The binder covers a stretch of helical surface on the target where a greasy strip of leucine, valine, isoleucine and alanine runs between polar and charged residues, with a short loop at one end. The target is an F-BAR domain-containing protein from Adineta; F-BAR domains are helical modules best known for binding and bending membranes. Structures and verdicts on this page are all computed, and no experiment stands behind any of them.

Target sequence: MTEQFRDCFVGEKGYDALKKLMRSGNELCTDIAKCWQERYDVEIAYAKGLRKNSEAFQKLAGRSKGSLVEALTTVSTQTNNESEAHNLLANVLLNKISLPMKNLTDTQSKARKPVNKEN

Starting binder sequence: GEEEEAAMRARNIVIMRFLLKAFKKDAKKHEAQIAQGEKLVKEAEENDDEALKVFLKKQKERGKGLIKAGKIDLKASQKKIKSLKDGIEEDLNA

In silico complex, binder last:
Amino acid sequence: MTEQFRDCFVGEKGYDALKKLMRSGNELCTDIAKCWQERYDVEIAYAKGLRKNSEAFQKLAGRSKGSLVEALTTVSTQTNNESEAHNLLANVLLNKISLPMKNLTDTQSKARKPVNKEN
Amino acid sequence: GEEEEAAMRARNIVIMRFLLKAFKKDAKKHEAQIAQGEKLVKEAEENDDEALKVFLKKQKERGKGLIKAGKIDLKASQKKIKSLKDGIEEDLNA
Repeated sequence: MTEQFRDCFVGEKGYDALKKLMRSGNELCTDIAKCWQERYDVEIAYAKGLRKNSEAFQKLAGRSKGSLVEALTTVSTQTNNESEAHNLLANVLLNKISLPMKNLTDTQSKARKPVNKEN
Repeated sequence: GEEEEAAMRARNIVIMRFLLKAFKKDAKKHEAQIAQGEKLVKEAEENDDEALKVFLKKQKERGKGLIKAGKIDLKASQKKIKSLKDGIEEDLNA
């Protein structure tokens, strides 16, 4: 019989070790969800930058002549489509990855209320 | 005048060729993003570890997101490239 198995059956120390392990796992899961939230923020910022870049090319198209007008308008329109694509990617990161992981952690926190020795 | 129009077309060709090179490079980056997304999906589908099931599902969703966004970005780059090539040809034939 291993020493870890014996320690698991040592009353209050085993219970405390289990509680610390479960809290540590929840904290890690919360931190991972925060990392995906930060990735969402990056994609949103990139989409905003692409939107501004699209507007800049549209203004240049308006000040251009000849064949450059249609070319710069297309650059503007397609840059805006790229902005929308990265808004969609950001939504995946937030709604399908970060929030579900955060909600799982929140549900476990609420369901596992610590029991005071005094109650 | 006609000399001013010819100078403008020559200048526009230089600009459009520069932009064409930049957007061809962007297209390659978008192809790489699609390939990365395909790799994530494949790795998630090939791993049957039950302990990792939730993580693998999230990685598959991320991979699908990268593919979808990358395909839209690639198509946008291709449309920019076509428009630039058409503009260059128009000015060369003027």

The starting binder is a 94-residue minibinder that meets the target with two helices. On its first helix, M8 and N12 sit by the target's loop residue K65, N12 hydrogen-bonding to the K65 backbone, while I15 and M16 pack on the target's L68 and F23 packs on V75. The second helix does more of the work. Binder K58 and E61 lie near the target's I97 and K96, L66 and A69 face L89, and D73, A76 and K80 run alongside E82 and Q78. Farther along, S83 meets the target's T74 and D91 hydrogen-bonds to S67.

The first step is L66→A, on the binder's second helix. The interface with the target after this mutation is predicted to be less stable, so the starting design stays the best so far. L66 packs on the target's L89, and A66 hardly reaches it. The likely reason is size: alanine is too small to fill the space that leucine occupies against another leucine.

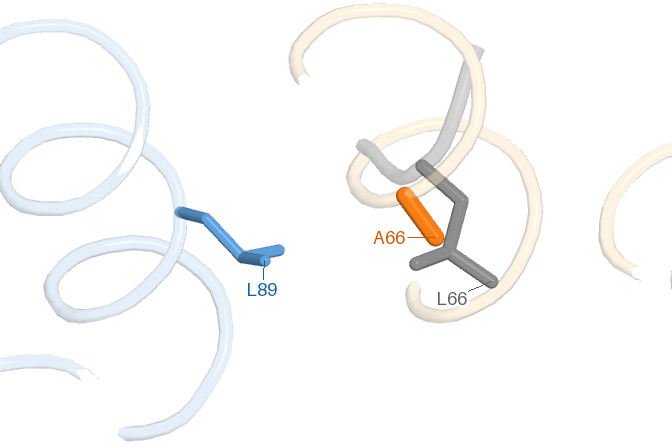
Binder mutation L66→A beside the target's L89, with the old side chain in gray, the new one in orange and the target in blue. These views use one predicted model apiece and draw its polar contacts as dashes; the text counts only contacts that most of the models share.

The next step is N12→S, on the binder's first helix. What happens to predicted binding is that it goes down sharply, and the mutation is dropped. N12 hydrogen-bonds to the backbone of the target's K65 and also packs on L68. With serine the model gives no dependable placement, so there are no new contacts to read. Serine is polar too, but shorter, and may not span the same distance.

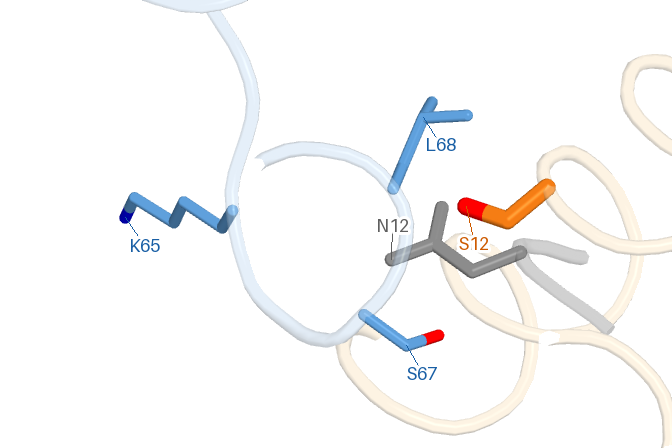
Binder mutation N12→S near the target's K65, S67 and L68.

Q59→V follows, on the second helix. The variant, set against the best design so far, is predicted to be a much weaker binder of the target, and it is not kept. Neither Q59 nor V59 has a lasting contact with the target. Nearby, binder K58 picks up the target's M101 and E61 picks up I97, while A69 loses A85. These small shifts don't explain so large a drop.

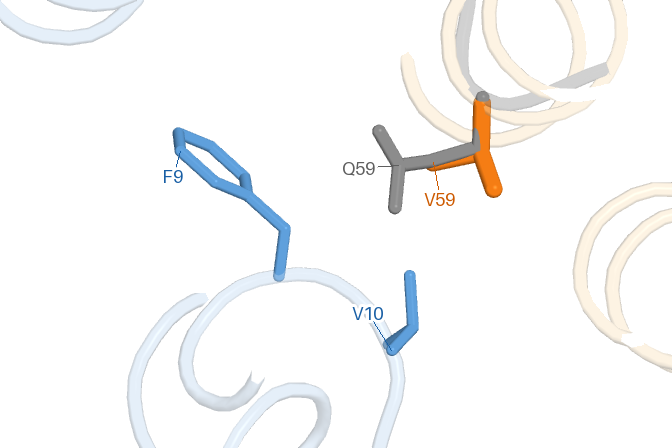
Binder mutation Q59→V, with the old binder laid onto the new pose and the target's F9 and V10 drawn.

Two mutations come together in the next step: M8→Y on the first helix and A69→Q on the second. Assuming the binder acquires both, the complex with the target is expected to be much less stable, and the best design so far stands. M8 packs on the target's K65, and A69 on A85 and L89. The pair has no trustworthy modelled pose, so the blame can't be divided. One possible factor is that glutamine brings a longer, polar side chain to a greasy spot.

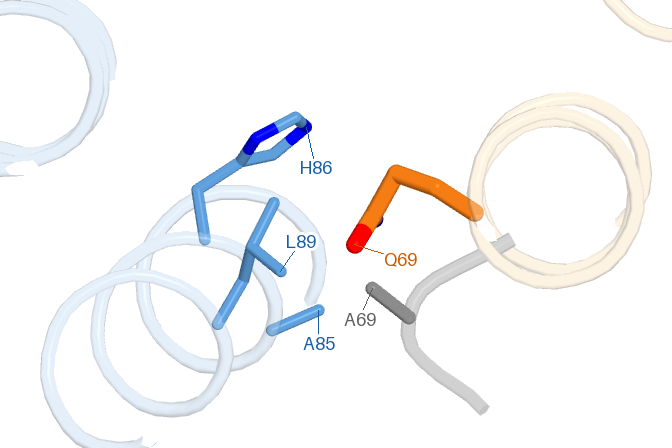
Binder mutation A69→Q, from the double change, near the target's A85, H86 and L89.

Another pair follows on the second helix, Q59→L with A76→M. Modeling suggests that, upon this double mutation, the binder loses a great deal of affinity for the target, and neither change is carried forward. Q59 has no steady partner on the target, whereas A76 packs on Q78 and E82. The new pose is too uncertain to show what L59 or M76 does. Both mutations add greasy bulk, which may suit this stretch poorly, but the step doesn't separate them.

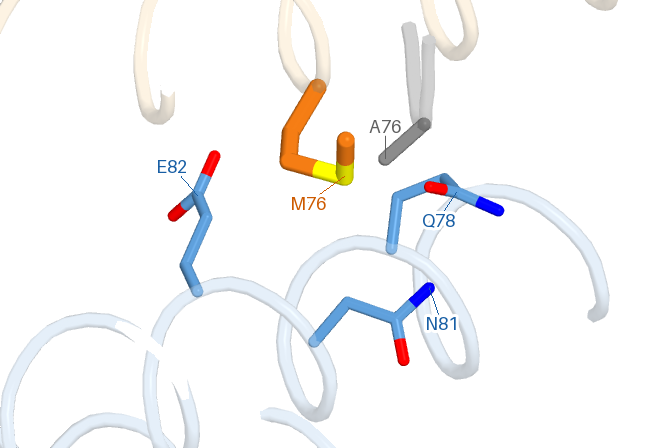
Binder mutation A76→M, from the double change, near the target's Q78, N81 and E82.

D91→L changes a residue near the end of the second helix. The interface with the target after this mutation is plausibly less stable, by the model's reckoning, and D91 is retained. D91 hydrogen-bonds to the target's S67; L91 only grazes it. Binder L84 now packs on the target's A71, and the backbone of binder G87 hydrogen-bonds to S67, but these gains don't make up the difference. Leucine has no polar group to offer the serine, which probably counts against it.

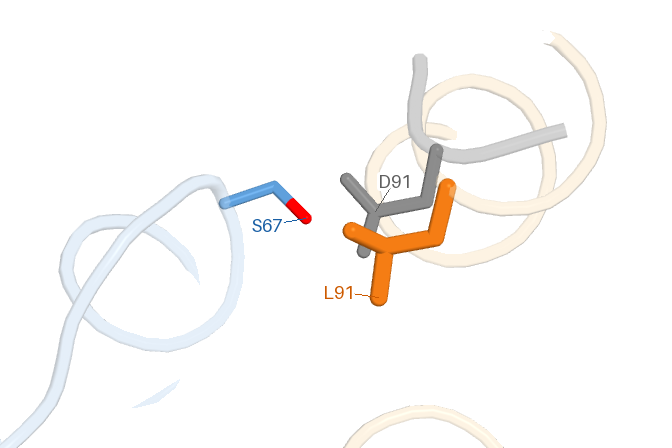
Binder mutation D91→L beside the target's S67.

The next step pairs A76→P with K80→M, one helical turn apart. What happens to predicted binding is that it goes down by a wide margin, and the best design so far is unchanged. A76 packs on the target's Q78 and E82. K80 has more to lose: it packs on V75 and Q78, hydrogen-bonds to T79 and forms a salt bridge with E82. No reliable pose shows what replaces these. Proline tends to disrupt a helix and methionine can't pair with E82, so either change could be harmful.

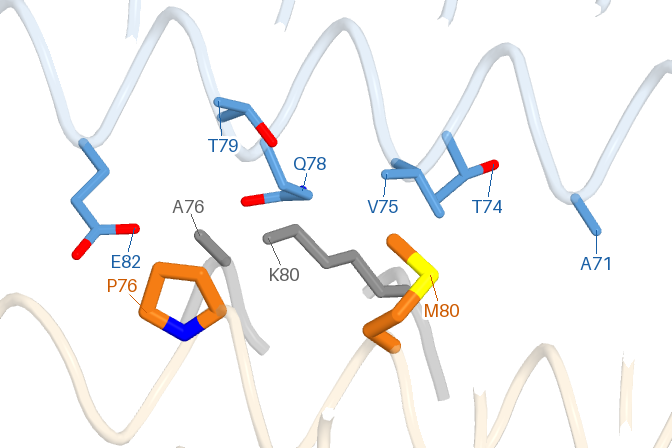
Binder mutations A76→P and K80→M near the target's A71, T74, V75, Q78, T79 and E82.

D91→H returns to the end of the second helix. The variant, set against the best design so far, is predicted to be a weaker binder of the target, so aspartate remains. Here the contacts look richer: H91 keeps the hydrogen bond to the target's S67 and packs on both S67 and G66. Binder L84 and the G87 backbone gain the same contacts as with leucine. The hydrogen bond alone therefore can't explain the preference for D91. Leucine and histidine are both bulkier than aspartate and lack its full negative charge, which may be what matters.

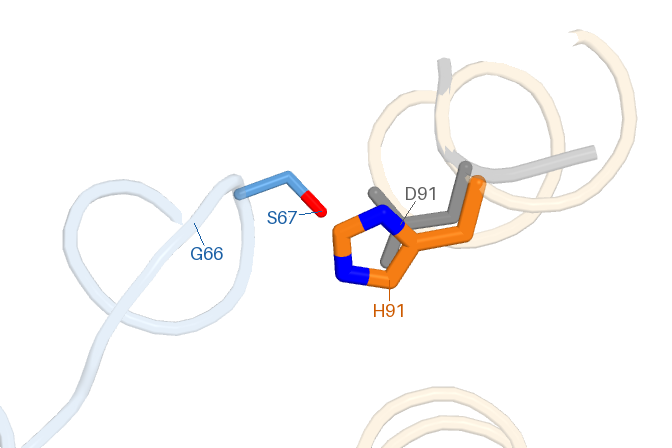
Binder mutation D91→H beside the target's G66 and S67.

A69→V now tests that position by itself. Assuming the binder acquires this mutation, the complex with the target is expected to be more stable, and V69 joins the best design so far. A69 packs on the target's A85 and L89; V69 keeps both and adds H86. Valine is a little larger and still greasy, so it probably fills this patch better.

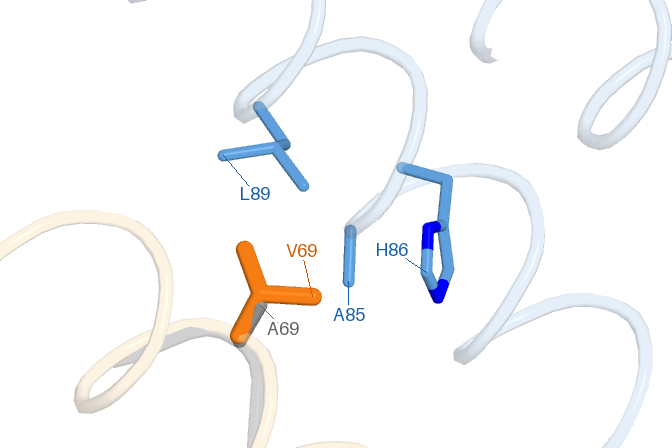
Binder mutation A69→V against the target's A85, H86 and L89.

S83→A is the next step, made on the design that carries V69. Modeling suggests that, upon this mutation, the binder gains affinity for the target, and A83 is kept. The change gives up a hydrogen bond to the target's T74 but keeps the packing on it, while binder K80 now also packs on T79. The lost bond may have been worth little, with a small nonpolar side chain suiting the close contact just as well or better.

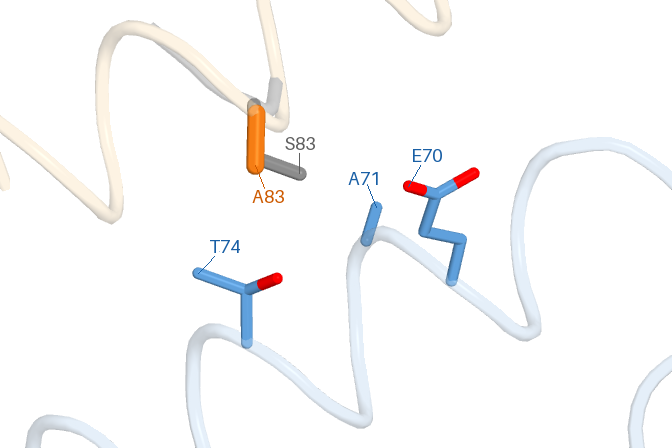
Binder mutation S83→A near the target's E70, A71 and T74.

K79→P and D91→Q are made together on the second helix. The interface with the target after both mutations is predicted to be far less stable, and both are discarded. K79 packs on the target's Q78 and D91 hydrogen-bonds to S67, but the new model is too unsure to show either replacement. Proline within a helix is a likely source of trouble, though the pairing leaves D91→Q under suspicion too.

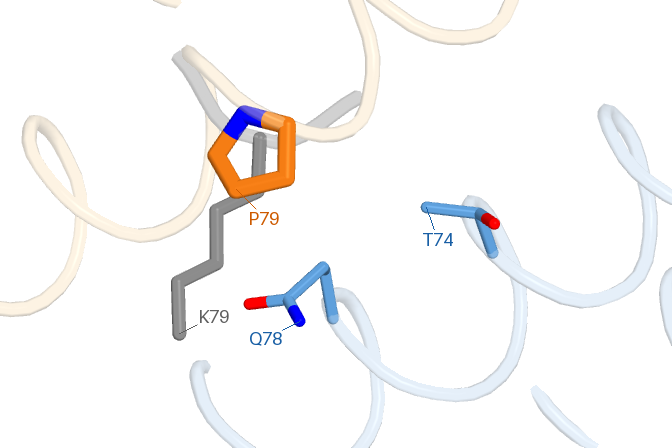
Binder mutation K79→P, from the double change, near the target's T74 and Q78.

K79→N puts a different residue at the same place, alone. What happens to predicted binding is that it stays put, and K79 remains. N79 still packs on the target's Q78 and adds a hydrogen bond to it. Elsewhere, binder K58 gains the target's M101 while D73 stops packing on E82. Asparagine is shorter and uncharged, so this position seems not to depend on lysine's length or charge.

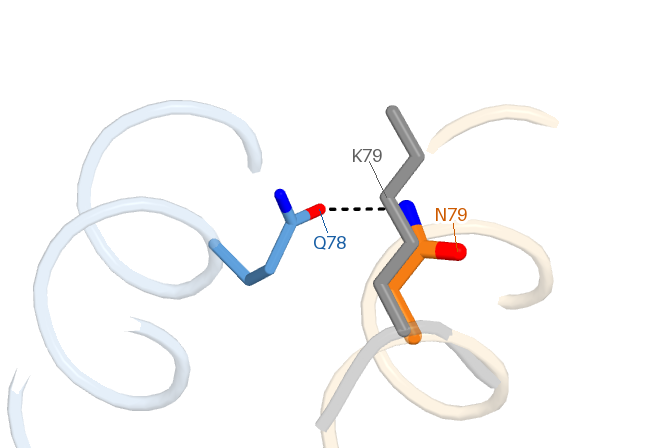
Binder mutation K79→N beside the target's Q78.

D73→N removes a negative charge from the second helix. The variant, set against the best design so far, is predicted to be an equivalent binder of the target, and D73 stays. D73 sits near the target's E82, a like charge, while hydrogen-bonding to H86. N73 keeps that bond and the packing on E82. The nearby like charges apparently cost little here.

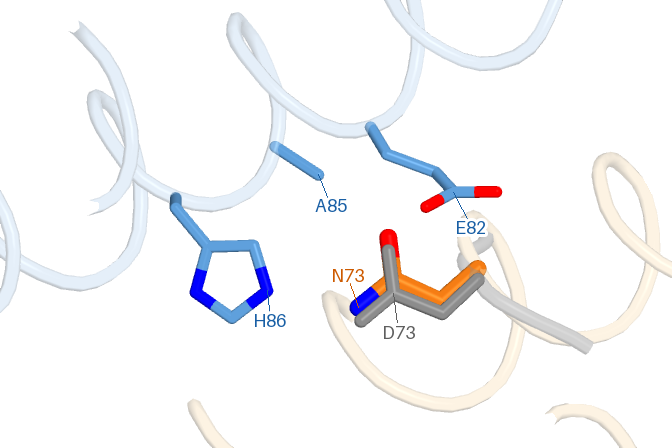
Binder mutation D73→N near the target's E82, A85 and H86.

K58→I and G65→A come as a pair on the second helix. Assuming the binder acquires both, the complex with the target is expected to be more stable, and both enter the best design so far. K58 packs on the target's I97; I58 does too, and adds P100 and M101. G65 hardly meets L89, whereas A65 packs on V92. Binder D73 no longer packs on E82. Greater greasy contact is a plausible reason, but the step can't say how much each mutation contributes.

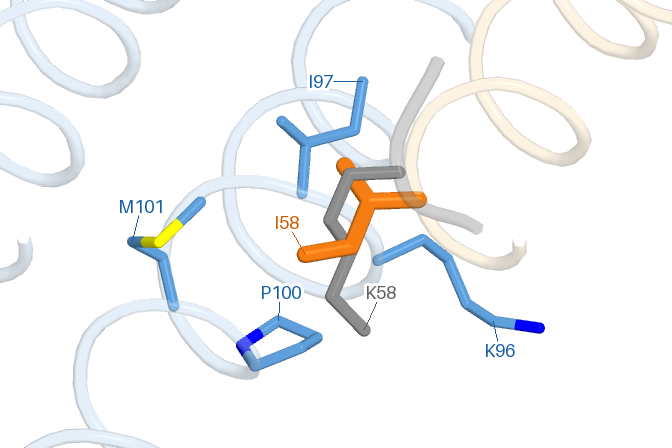
Binder mutation K58→I, from the double change, near the target's K96, I97, P100 and M101.

M8→E goes back to the first helix. Modeling suggests that, upon this mutation, the binder retains its affinity for the target, and M8 stays in place. M8 packs on the target's K65, while E8 scarcely reaches it. The charges are opposite, but no salt bridge appears, which may be why glutamate brings no advantage.

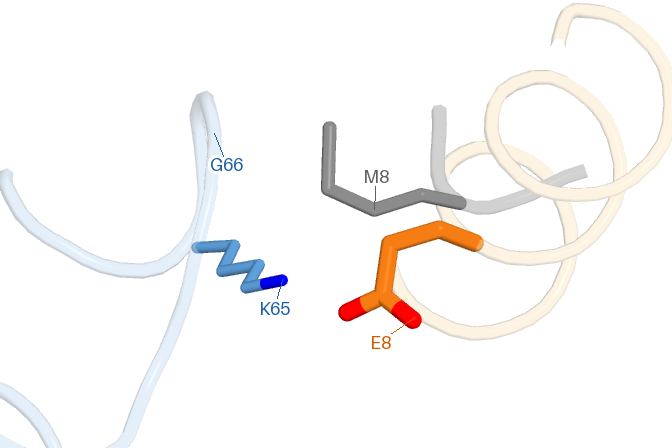
Binder mutation M8→E near the target's K65 and G66.

F23→V trims an aromatic residue on the first helix. The interface with the target after this mutation is plausibly as stable as before, again as a prediction, and F23 remains. F23 packs on the target's V75, and the smaller V23 has no lasting contact. Meanwhile binder M16 reaches the target's A71 and L19 reaches F57, which may offset the loss.

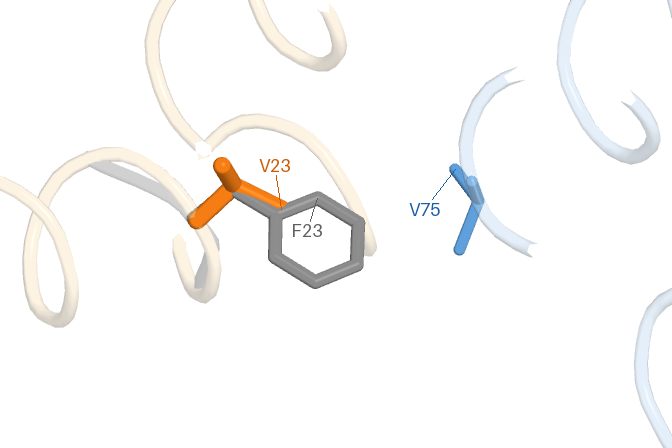
Binder mutation F23→V near the target's V75.

A76→L enlarges a small residue on the second helix. What happens to predicted binding is that it goes down, so A76 is kept. L76 holds the contacts with the target's Q78 and E82 and adds N81, and binder D73 packs on E82 again. More contact is not better here, perhaps because a bulky greasy side chain is a poor match for polar neighbors.

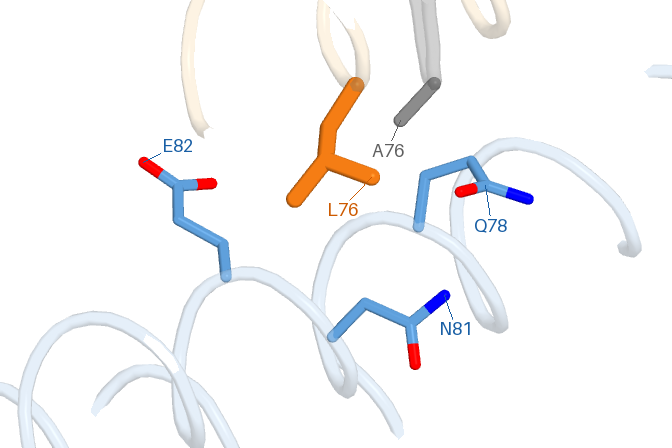
Binder mutation A76→L near the target's Q78, N81 and E82.

The overall best design is therefore the starting binder with K58→I, G65→A, A69→V and S83→A, and it is predicted to be far better than the start.

Final binder sequence: GEEEEAAMRARNIVIMRFLLKAFKKDAKKHEAQIAQGEKLVKEAEENDDEALKVFLKIQKERGKALIKVGKIDLKASQKKIKALKDGIEEDLNA

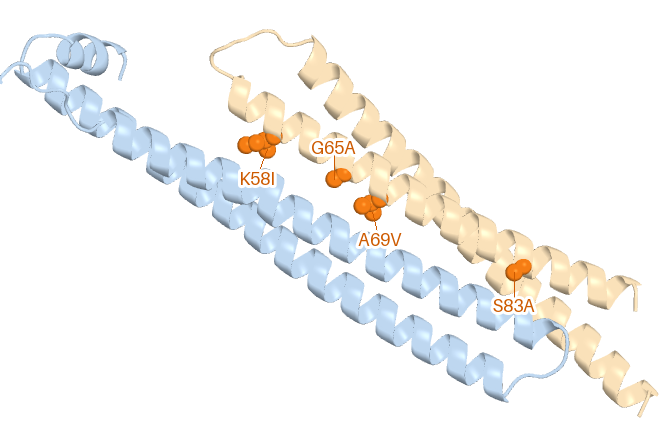
The whole final complex, with the target in pale blue, the binder in pale orange and the side chains that differ from the start as orange spheres.

For this target, the predictions favor a second helix whose greasy side chains match the space available. L66 should stay large against the target's L89, and V69 suits A85, H86 and L89 better than alanine does. I58 and A65 look favorable beside I97, P100, M101 and V92, though they were only tried together. Size has limits: A76 should stay small beside Q78 and E82, and a small alanine at 83 is enough against T74.

Polar contacts need judging one by one. N12 is worth keeping for its bond to the K65 backbone, and D91 is favored near S67 over both leucine and histidine. K80 has a sound role beside E82, but its replacement was never tried alone. Positions 8, 23, 73 and 79 tolerate the single changes tried there, so they offer some freedom. Prolines in the second helix are best avoided, although both came with a second mutation. So are greasy replacements at Q59: valine alone is predicted to do great harm, even though Q59 itself has no steady contact with the target.